# Shaping a nanobody interface against a ChsH2 OB-fold protein

The target is a ChsH2 C-terminal OB-fold domain-containing protein from Bacillales.

Target sequence: MALRMTVYQCDECGLRQLIPQGYCSKCRSANSYRPIDLEITGTVFSFTRVHVCEERFNSEAPYLLAIIECEDGLRLMGRVQQPVEHLSIGSCVKLAEFREGTPIFRAMSCL

Starting nanobody, numbered sequentially along its chain: QVQLQESGGGLVQPGGSLRLSCAASGTISSLFYMGWYRQAPGKERELVASIFGVDYTYYAESVEGRFTISRDNVKNTLYLQMNSLKPEDTAMYYCRDEFTGSWGQGTQVTVSS

The predicted pose of the binder on its target:
């Protein structure tokens, strides 16, 4: 089950972002952002494998650090927790949880 | 690239308060994932607090209940409100844009009697 978060969507052009701003960066409409609550899902845009010795994450290594392309212009980053043989650019993922402030994504079926 | 500039550090007595600011400029991301880090002399840089989105926050155990991370989306500014300061909070404090990996130059906080 993907974590639900408030996302802000421009009423004029549909651009989504996590932080409401005074102007839409795509269409420049003022005060057009409205909150929506949705599950955070997307596809892997890029990733790298981290063989980490950082103590707070040592029991979870190795892991993948990825940039996730979500719908309507939203781009996020986080860890992806799944076997590497099942991950590629374009893999579908969901935001599953936060661990010590770090967003954790897991595999999901593409819809 | 985003450029980050911290301010608001200084010398304060134990039990005092400071508010740090981190101004963002340059090629600005949405600043949706930001963190405050600190580095005391002889120690590694450690995460103090982070914020993801509008209000999904995390605090290191050592500062929980005393420090508050927040943001001003109009000014593109990240804040760290530090209350009930202790000598062990003495460190150089840095802000970081977690999405780009960019760091600020740091601002010194010194807590001593």
């Amino acid at each position: 089950m993907a974590l639900r978060m408030t996302v802000y969507q421009c009423d004029e052009c549909g651009l989504r972002q996590l932080i409401p701003q005074g102007y839409c960066s795509k269409c420049r409409s003022a005060n057009s952002y409205r909150p929506i609550d949705l599950e955070i899902t997307g596809t892997v845009f890029s990733f790298t494998r981290v063989h980490v010795c950082e103590e707070r994450f040592n029991s979870e290594a190795p892991y993948l650090l990825a940039i996730i392309e979500c719908e309507d212009g939203l781009r996020l980053m986080g860890r992806v927790q799944q076997p590497v043989e099942h991950l590629s650019i374009g893999s579908c993922v969901k935001l599953a949880e936060f661990r010590e402030g770090t967003p954790i994504f897991r595999a999901m079926s593409c819809l | 690239q985003v450029q980050l500039q911290e301010s608001g550090g200084g010398l304060v007595q134990p039990g005092g308060s400071l508010r740090l600011s981190c101004a963002a400029s340059g090629t600005i991301s949405s600043l949706f994932y930001m963190g405050w880090y600190r580095q005391a002399p002889g120690k590694e840089r450690e995460l103090v607090a982070s914020i993801f989105g509008v209000d999904y926050t995390y605090y290191a155990e050592s500062v929980e209940g005393r420090f508050t991370i927040s943001r001003d989306n109009v000014k593109n500014t990240l804040y760290l409100q530090m209350n009930s300061l202790k000598p062990e909070d003495t460190a150089m404090y840095y802000c970081r844009d977690e999405f780009t990996g960019s760091w600020g130059q740091g601002t010194q906080v010194t807590v001593s009697s």

All structures and changes in binding described here are computed predictions, and none has been measured.

## CDR1 and CDR3

The first step is Ser29Phe in the nanobody's CDR1, where the serine makes no lasting contact with the target. The variant comes out behind in the prediction, so the starting design remains the parent, the best design so far. Phe29 reaches target Gln17 and the binder's Phe99 gains target Ile67, but these added contacts do not explain the setback.

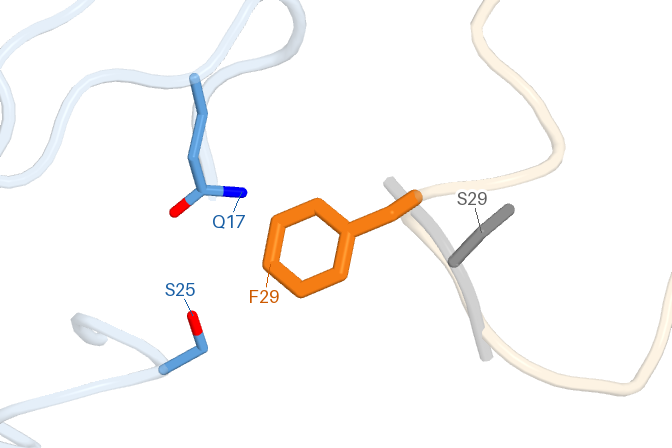
Ser29Phe near target Gln17 and Ser25, with the old side chain in gray, the new one in orange and target residues in blue. Throughout, dashed lines are the polar contacts of just the one model drawn; the text follows the consensus of the predictions, so the two can differ.

Phe99Asp replaces a CDR3 ring that rests against target Arg75, Leu76 and Met77. Predicted binding is weaker, and Phe99 stays. Asp99 keeps Leu76 and hydrogen-bonds to the Met77 backbone, while other contacts rearrange. A charged group is probably a poor substitute for a ring on this largely hydrophobic strand.

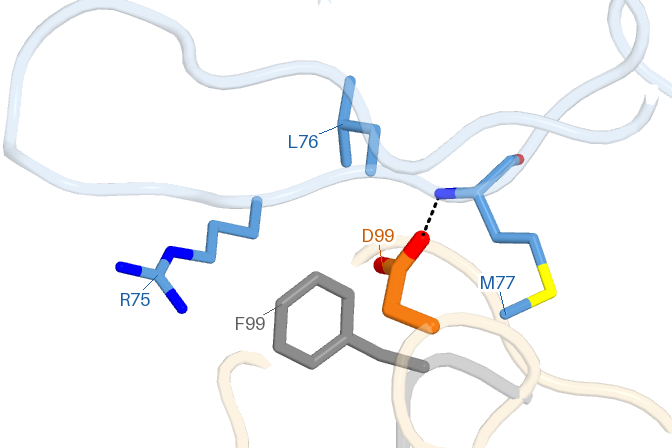
Phe99Asp beside target Arg75, Leu76 and Met77.

## Around target Gly101 and Pro103

Ser50Asp changes a CDR2 residue that only grazes target Gly101. This variant falls far behind in the prediction and is dropped. It has no reliable modelled placement, so the cause is uncertain, though nearby target Glu100 may repel the new negative charge.

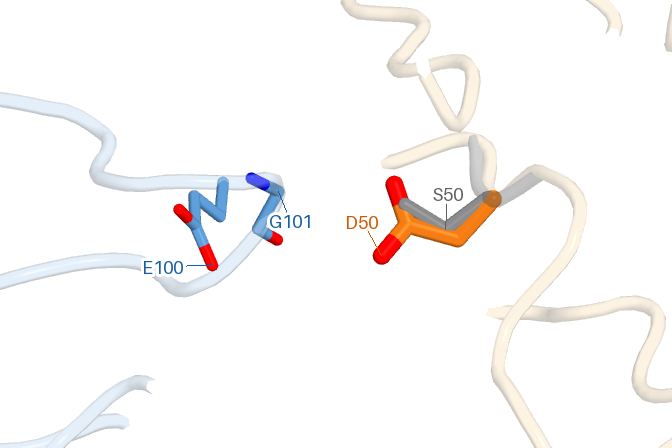
Ser50Asp laid onto the parent's pose, near target Glu100 and Gly101.

Next comes Tyr33Leu in CDR1. The tyrosine lies against target Met77 and Pro103 and hydrogen-bonds to the Gly101 backbone. Predicted binding is stronger, and the variant becomes the parent. Leu33 contacts target Thr102, while the binder's Phe32 gains target Met77, its Phe99 gains target Leu65, and its Arg71 loses target Ile19. The smaller side chain may let the neighboring rings settle more favorably.

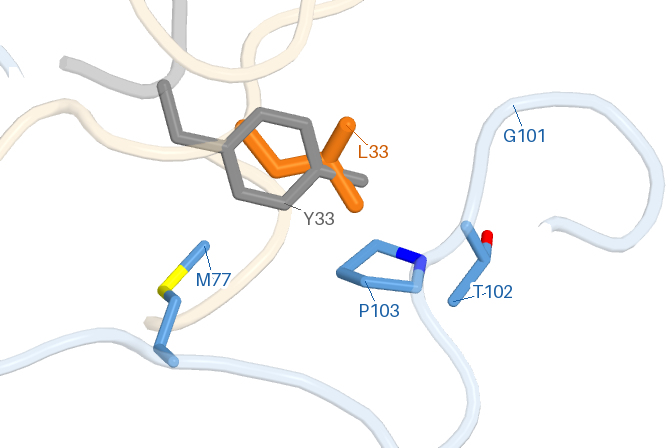
Tyr33Leu among target Met77, Gly101, Thr102 and Pro103.

## The surface around target Met77 and Leu18

Phe52Tyr adds a hydroxyl to a CDR2 ring that sits among target Met5, Leu18, Phe98 and Pro103. The mutation comes out ahead in the prediction and is carried forward. Tyr52 keeps those contacts and adds a hydrogen bond to the backbone of target Met77. The likely benefit is a polar anchor gained without giving up hydrophobic packing.

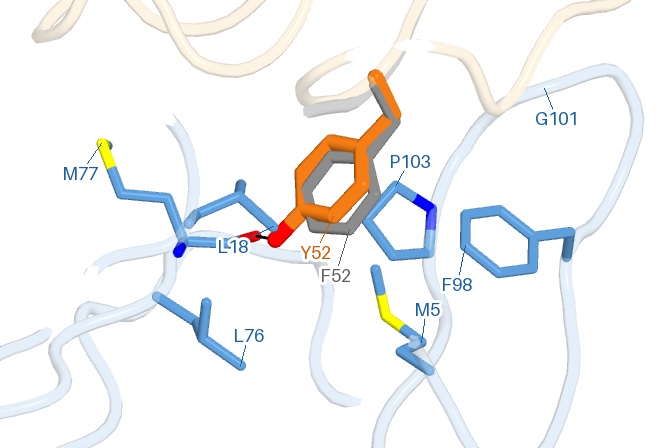
Phe52Tyr surrounded by target Met5, Leu18, Met77, Phe98 and Pro103.

The next step combines Ser29Phe with Ser50Arg. In the current parent, Ser29 touches target Ile19 and hydrogen-bonds to Gln21, while Ser50 brushes target Glu100 and Gly101. Together the mutations strengthen predicted binding, and both enter the parent.

Phe29 now lies against target Ile67, Arg75 and Met77, and Arg50 hydrogen-bonds to target Thr102 and the Glu100 backbone. The ring may supply nonpolar contact while the long arginine reaches partners that serine cannot, but neither can be credited alone. Ser29Phe by itself loses ground in the starting design, where it touches a different site, so its value may depend on its neighbors.

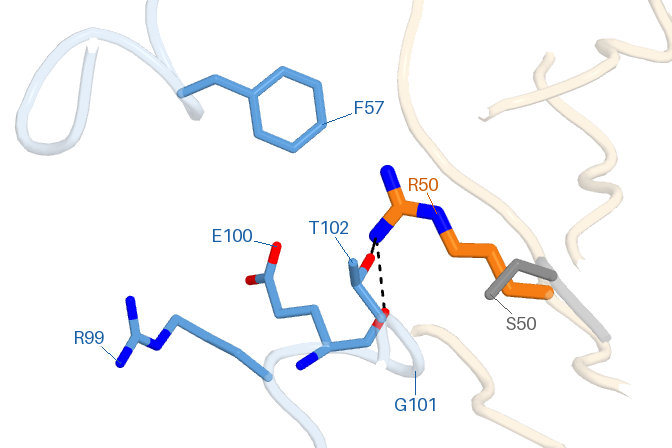
Ser50Arg, one of the paired mutations, beside target Arg99, Glu100, Gly101 and Thr102.

Phe29Asp and Tyr52Phe are then tried together, altering the ring on target Ile67, Arg75 and Met77 and the residue bonded to the Met77 backbone. The pair comes out behind in the prediction and is set aside. Asp29 finds no stable partner, and Phe52 keeps its packing but lacks the hydrogen bond. Either loss could contribute.

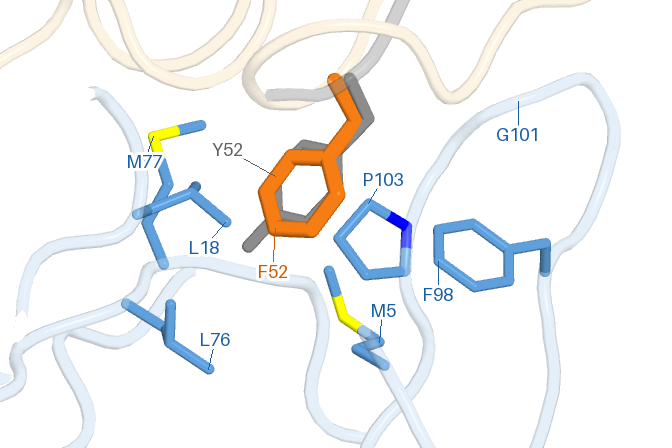
Tyr52Phe, made alongside Phe29Asp, with target Met5, Leu18, Met77, Phe98 and Pro103.

Gly53Trp puts the largest side chain at a CDR2 position that lightly touches target Leu18 and Ile19. Predicted binding is much weaker, so glycine stays. No dependable bound structure emerges. There may be too little room for tryptophan, or the loop may need a backbone shape that favors glycine.

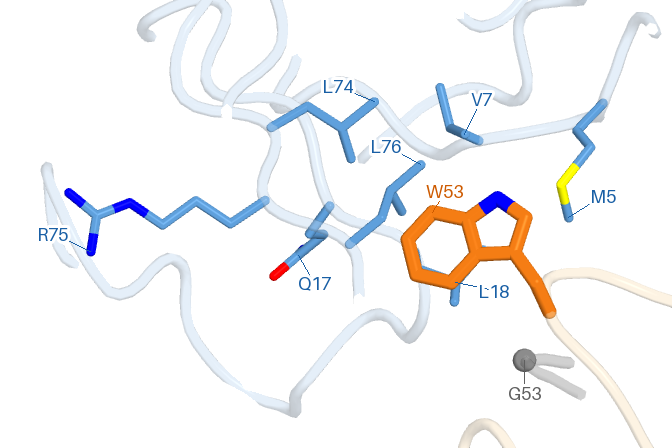
Gly53Trp overlaid on the parent's pose, near target Met5, Val7, Leu18 and Leu76.

## CDR1 and its CDR2 partners

Leu33Gly is paired with Tyr58Asn. Leu33 rests on target Thr102 and Pro103, and Tyr58 covers target Glu100 and Gly101. The prediction puts this variant far behind, and neither mutation is kept. Its position on the target is uncertain. Trimming both side chains plausibly removes support along one continuous stretch of the target, though their effects cannot be separated.

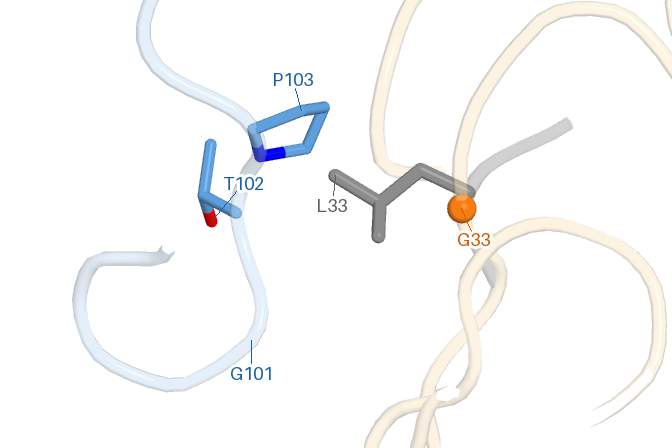
Leu33Gly, from the double variant laid onto the parent's pose, with target Gly101, Thr102 and Pro103.

Phe32Ile exchanges a CDR1 ring spanning target Leu18, Ile19, Leu76 and Met77 for a branched aliphatic side chain. The result is weaker predicted binding, and the parent stands. Ile32 retains only Met77. Hydrophobicity alone seems insufficient here, since isoleucine does not bridge the target's loop and strand as phenylalanine does.

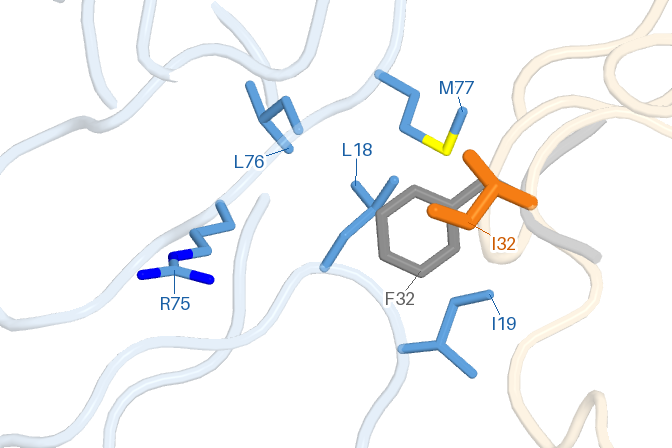
Phe32Ile with target Leu18, Ile19, Arg75, Leu76 and Met77.

Phe32Trp enlarges that same bridging ring, while Tyr58Asn again replaces the tyrosine over target Glu100 and Gly101. Predicted binding drops sharply, and both are discarded. The complex cannot be modelled with confidence. Tryptophan may be too bulky, but Tyr58Asn is shared with the Leu33Gly variant and could account for much of both losses.

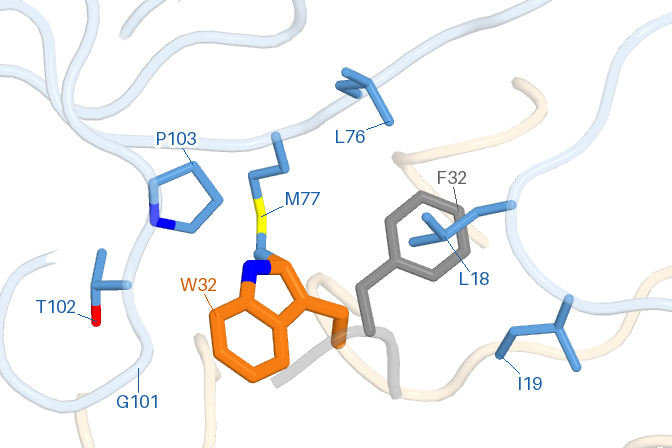
Phe32Trp, made alongside Tyr58Asn, near target Leu18, Ile19, Leu76 and Met77.

## Along CDR2

Tyr52Phe is now made alone, removing the hydroxyl that bonds to the backbone of target Met77. It comes out behind in the prediction, so Tyr52 remains. Phe52 still contacts target Met5, Leu18, Phe98 and Pro103, and the binder's Arg50 picks up target Gly101. With the ring's packing preserved, the hydrogen bond is the likeliest difference, in agreement with the earlier Phe52Tyr step.

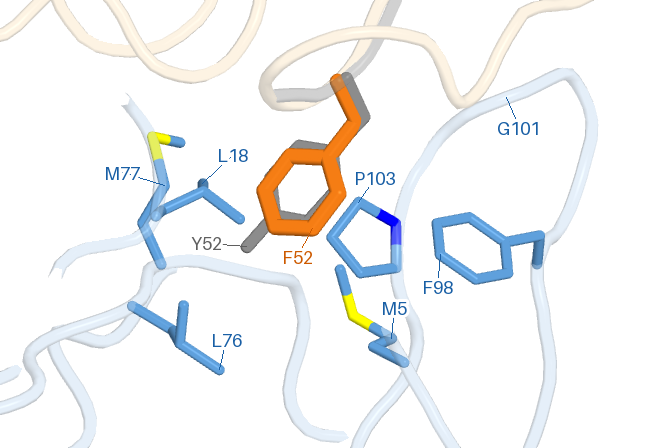
Tyr52Phe alone, among target Met5, Leu18, Met77, Phe98 and Pro103.

Val54Tyr introduces an aromatic ring where valine nestles against target Tyr8 and Ile19. Binding is predicted to be far weaker, and the mutation is rejected. There is no trustworthy pose to inspect, but crowding is a reasonable guess, as tyrosine extends well beyond valine.

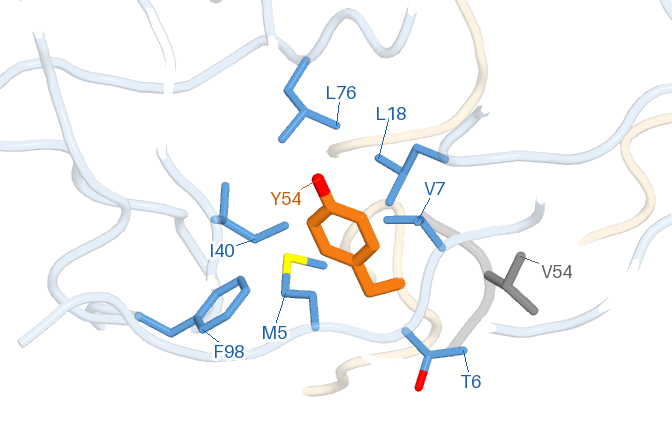
Val54Tyr placed on the parent's pose, near target Met5, Thr6, Val7 and Leu18.

Val54Thr offers target Tyr8 and Ile19 a side chain shaped like valine, with a hydroxyl in place of one methyl. Predicted binding is essentially unchanged, and the parent keeps valine. Thr54 only skims target Tyr8, Leu18, Ile19 and Pro20, and the binder's Phe29 loses target Met77. Size appears to matter more at this position than strict hydrophobicity.

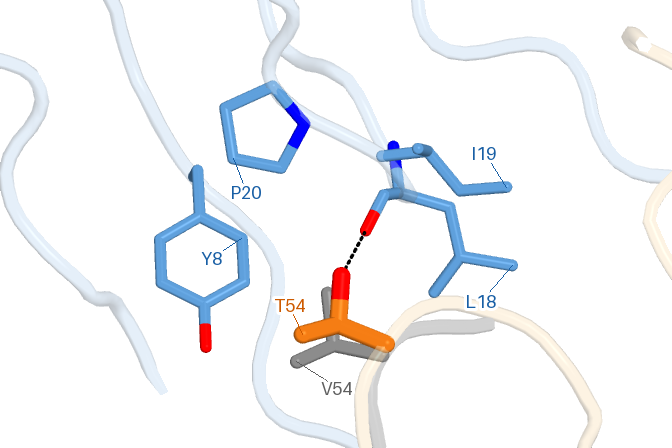
Val54Thr beside target Tyr8, Leu18, Ile19 and Pro20.

Gly53Pro revisits the glycine in glancing contact with target Leu18 and Ile19. The variant lands far behind in the prediction and is not retained. No convincing bound arrangement is found. Proline restricts the backbone and adds bulk, so this result, like that for tryptophan, suggests a need for glycine's flexibility or small size.

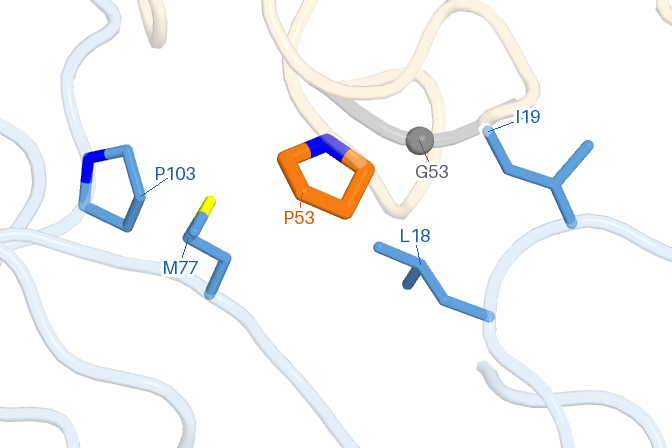
Gly53Pro superimposed on the parent's pose, with target Leu18, Ile19, Met77 and Pro103.

Tyr58Thr shortens the side chain lying across target Glu100 and Gly101. Predicted binding weakens, and tyrosine is kept. Thr58 touches the same residues, so the contacts alone do not explain the outcome. A flat ring may simply cover this loop more fully.

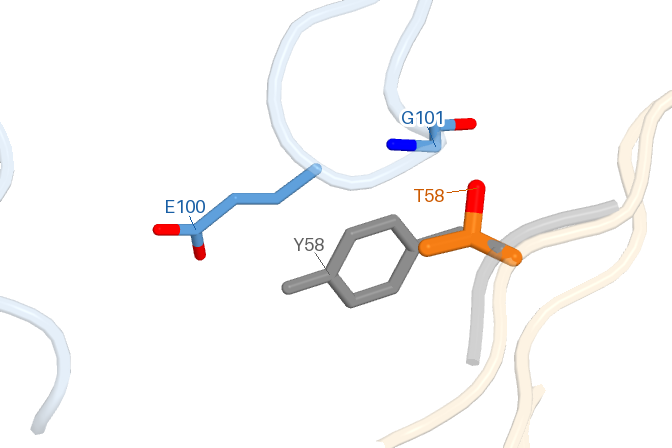
Tyr58Thr against target Glu100 and Gly101.

## The whole interface

The best design carries Ser29Phe, Tyr33Leu, Ser50Arg and Phe52Tyr. It comes out far ahead of the starting nanobody in the prediction, and its interface is modelled with confidence.

Final sequence: QVQLQESGGGLVQPGGSLRLSCAASGTIFSLFLMGWYRQAPGKERELVARIYGVDYTYYAESVEGRFTISRDNVKNTLYLQMNSLKPEDTAMYYCRDEFTGSWGQGTQVTVSS

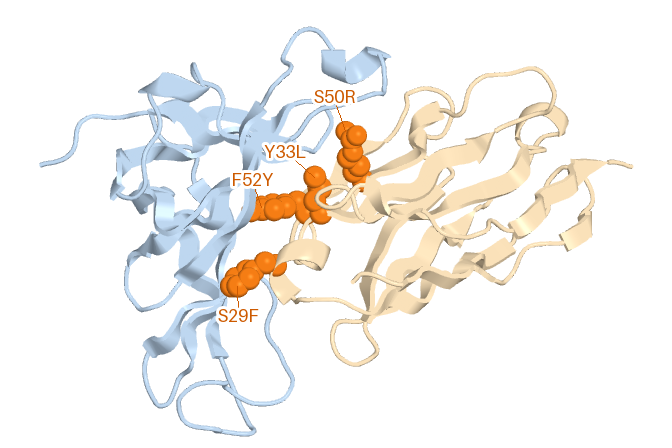
The final complex, with the target in pale blue, the binder in pale orange and side chains that differ from the start as orange spheres.

The predictions favor a binder that covers the hydrophobic surface around target Met77 with aromatic rings. All three of the binder's Phe29, Phe32 and Phe99 touch that methionine. Phe29 extends to target Ile67 and Arg75, Phe32 to target Leu18, Ile19 and Leu76, and Phe99 to target Leu65 and Gly78. At binder position 52, tyrosine is preferred, combining ring packing with a hydrogen bond to the Met77 backbone.

Along target Glu100 to Pro103, the favored binder has leucine at 33, tyrosine at 58 and a hydrogen-bonding arginine at 50, although Arg50 and Phe29 are supported only as a pair. Near target Ile19, it stays compact, with glycine at 53 and valine or threonine at 54.

The predictions argue against aspartate at binder positions 50 and 99, tryptophan or proline at 53, a large ring at 54, and smaller replacements for the rings at 32 and 58.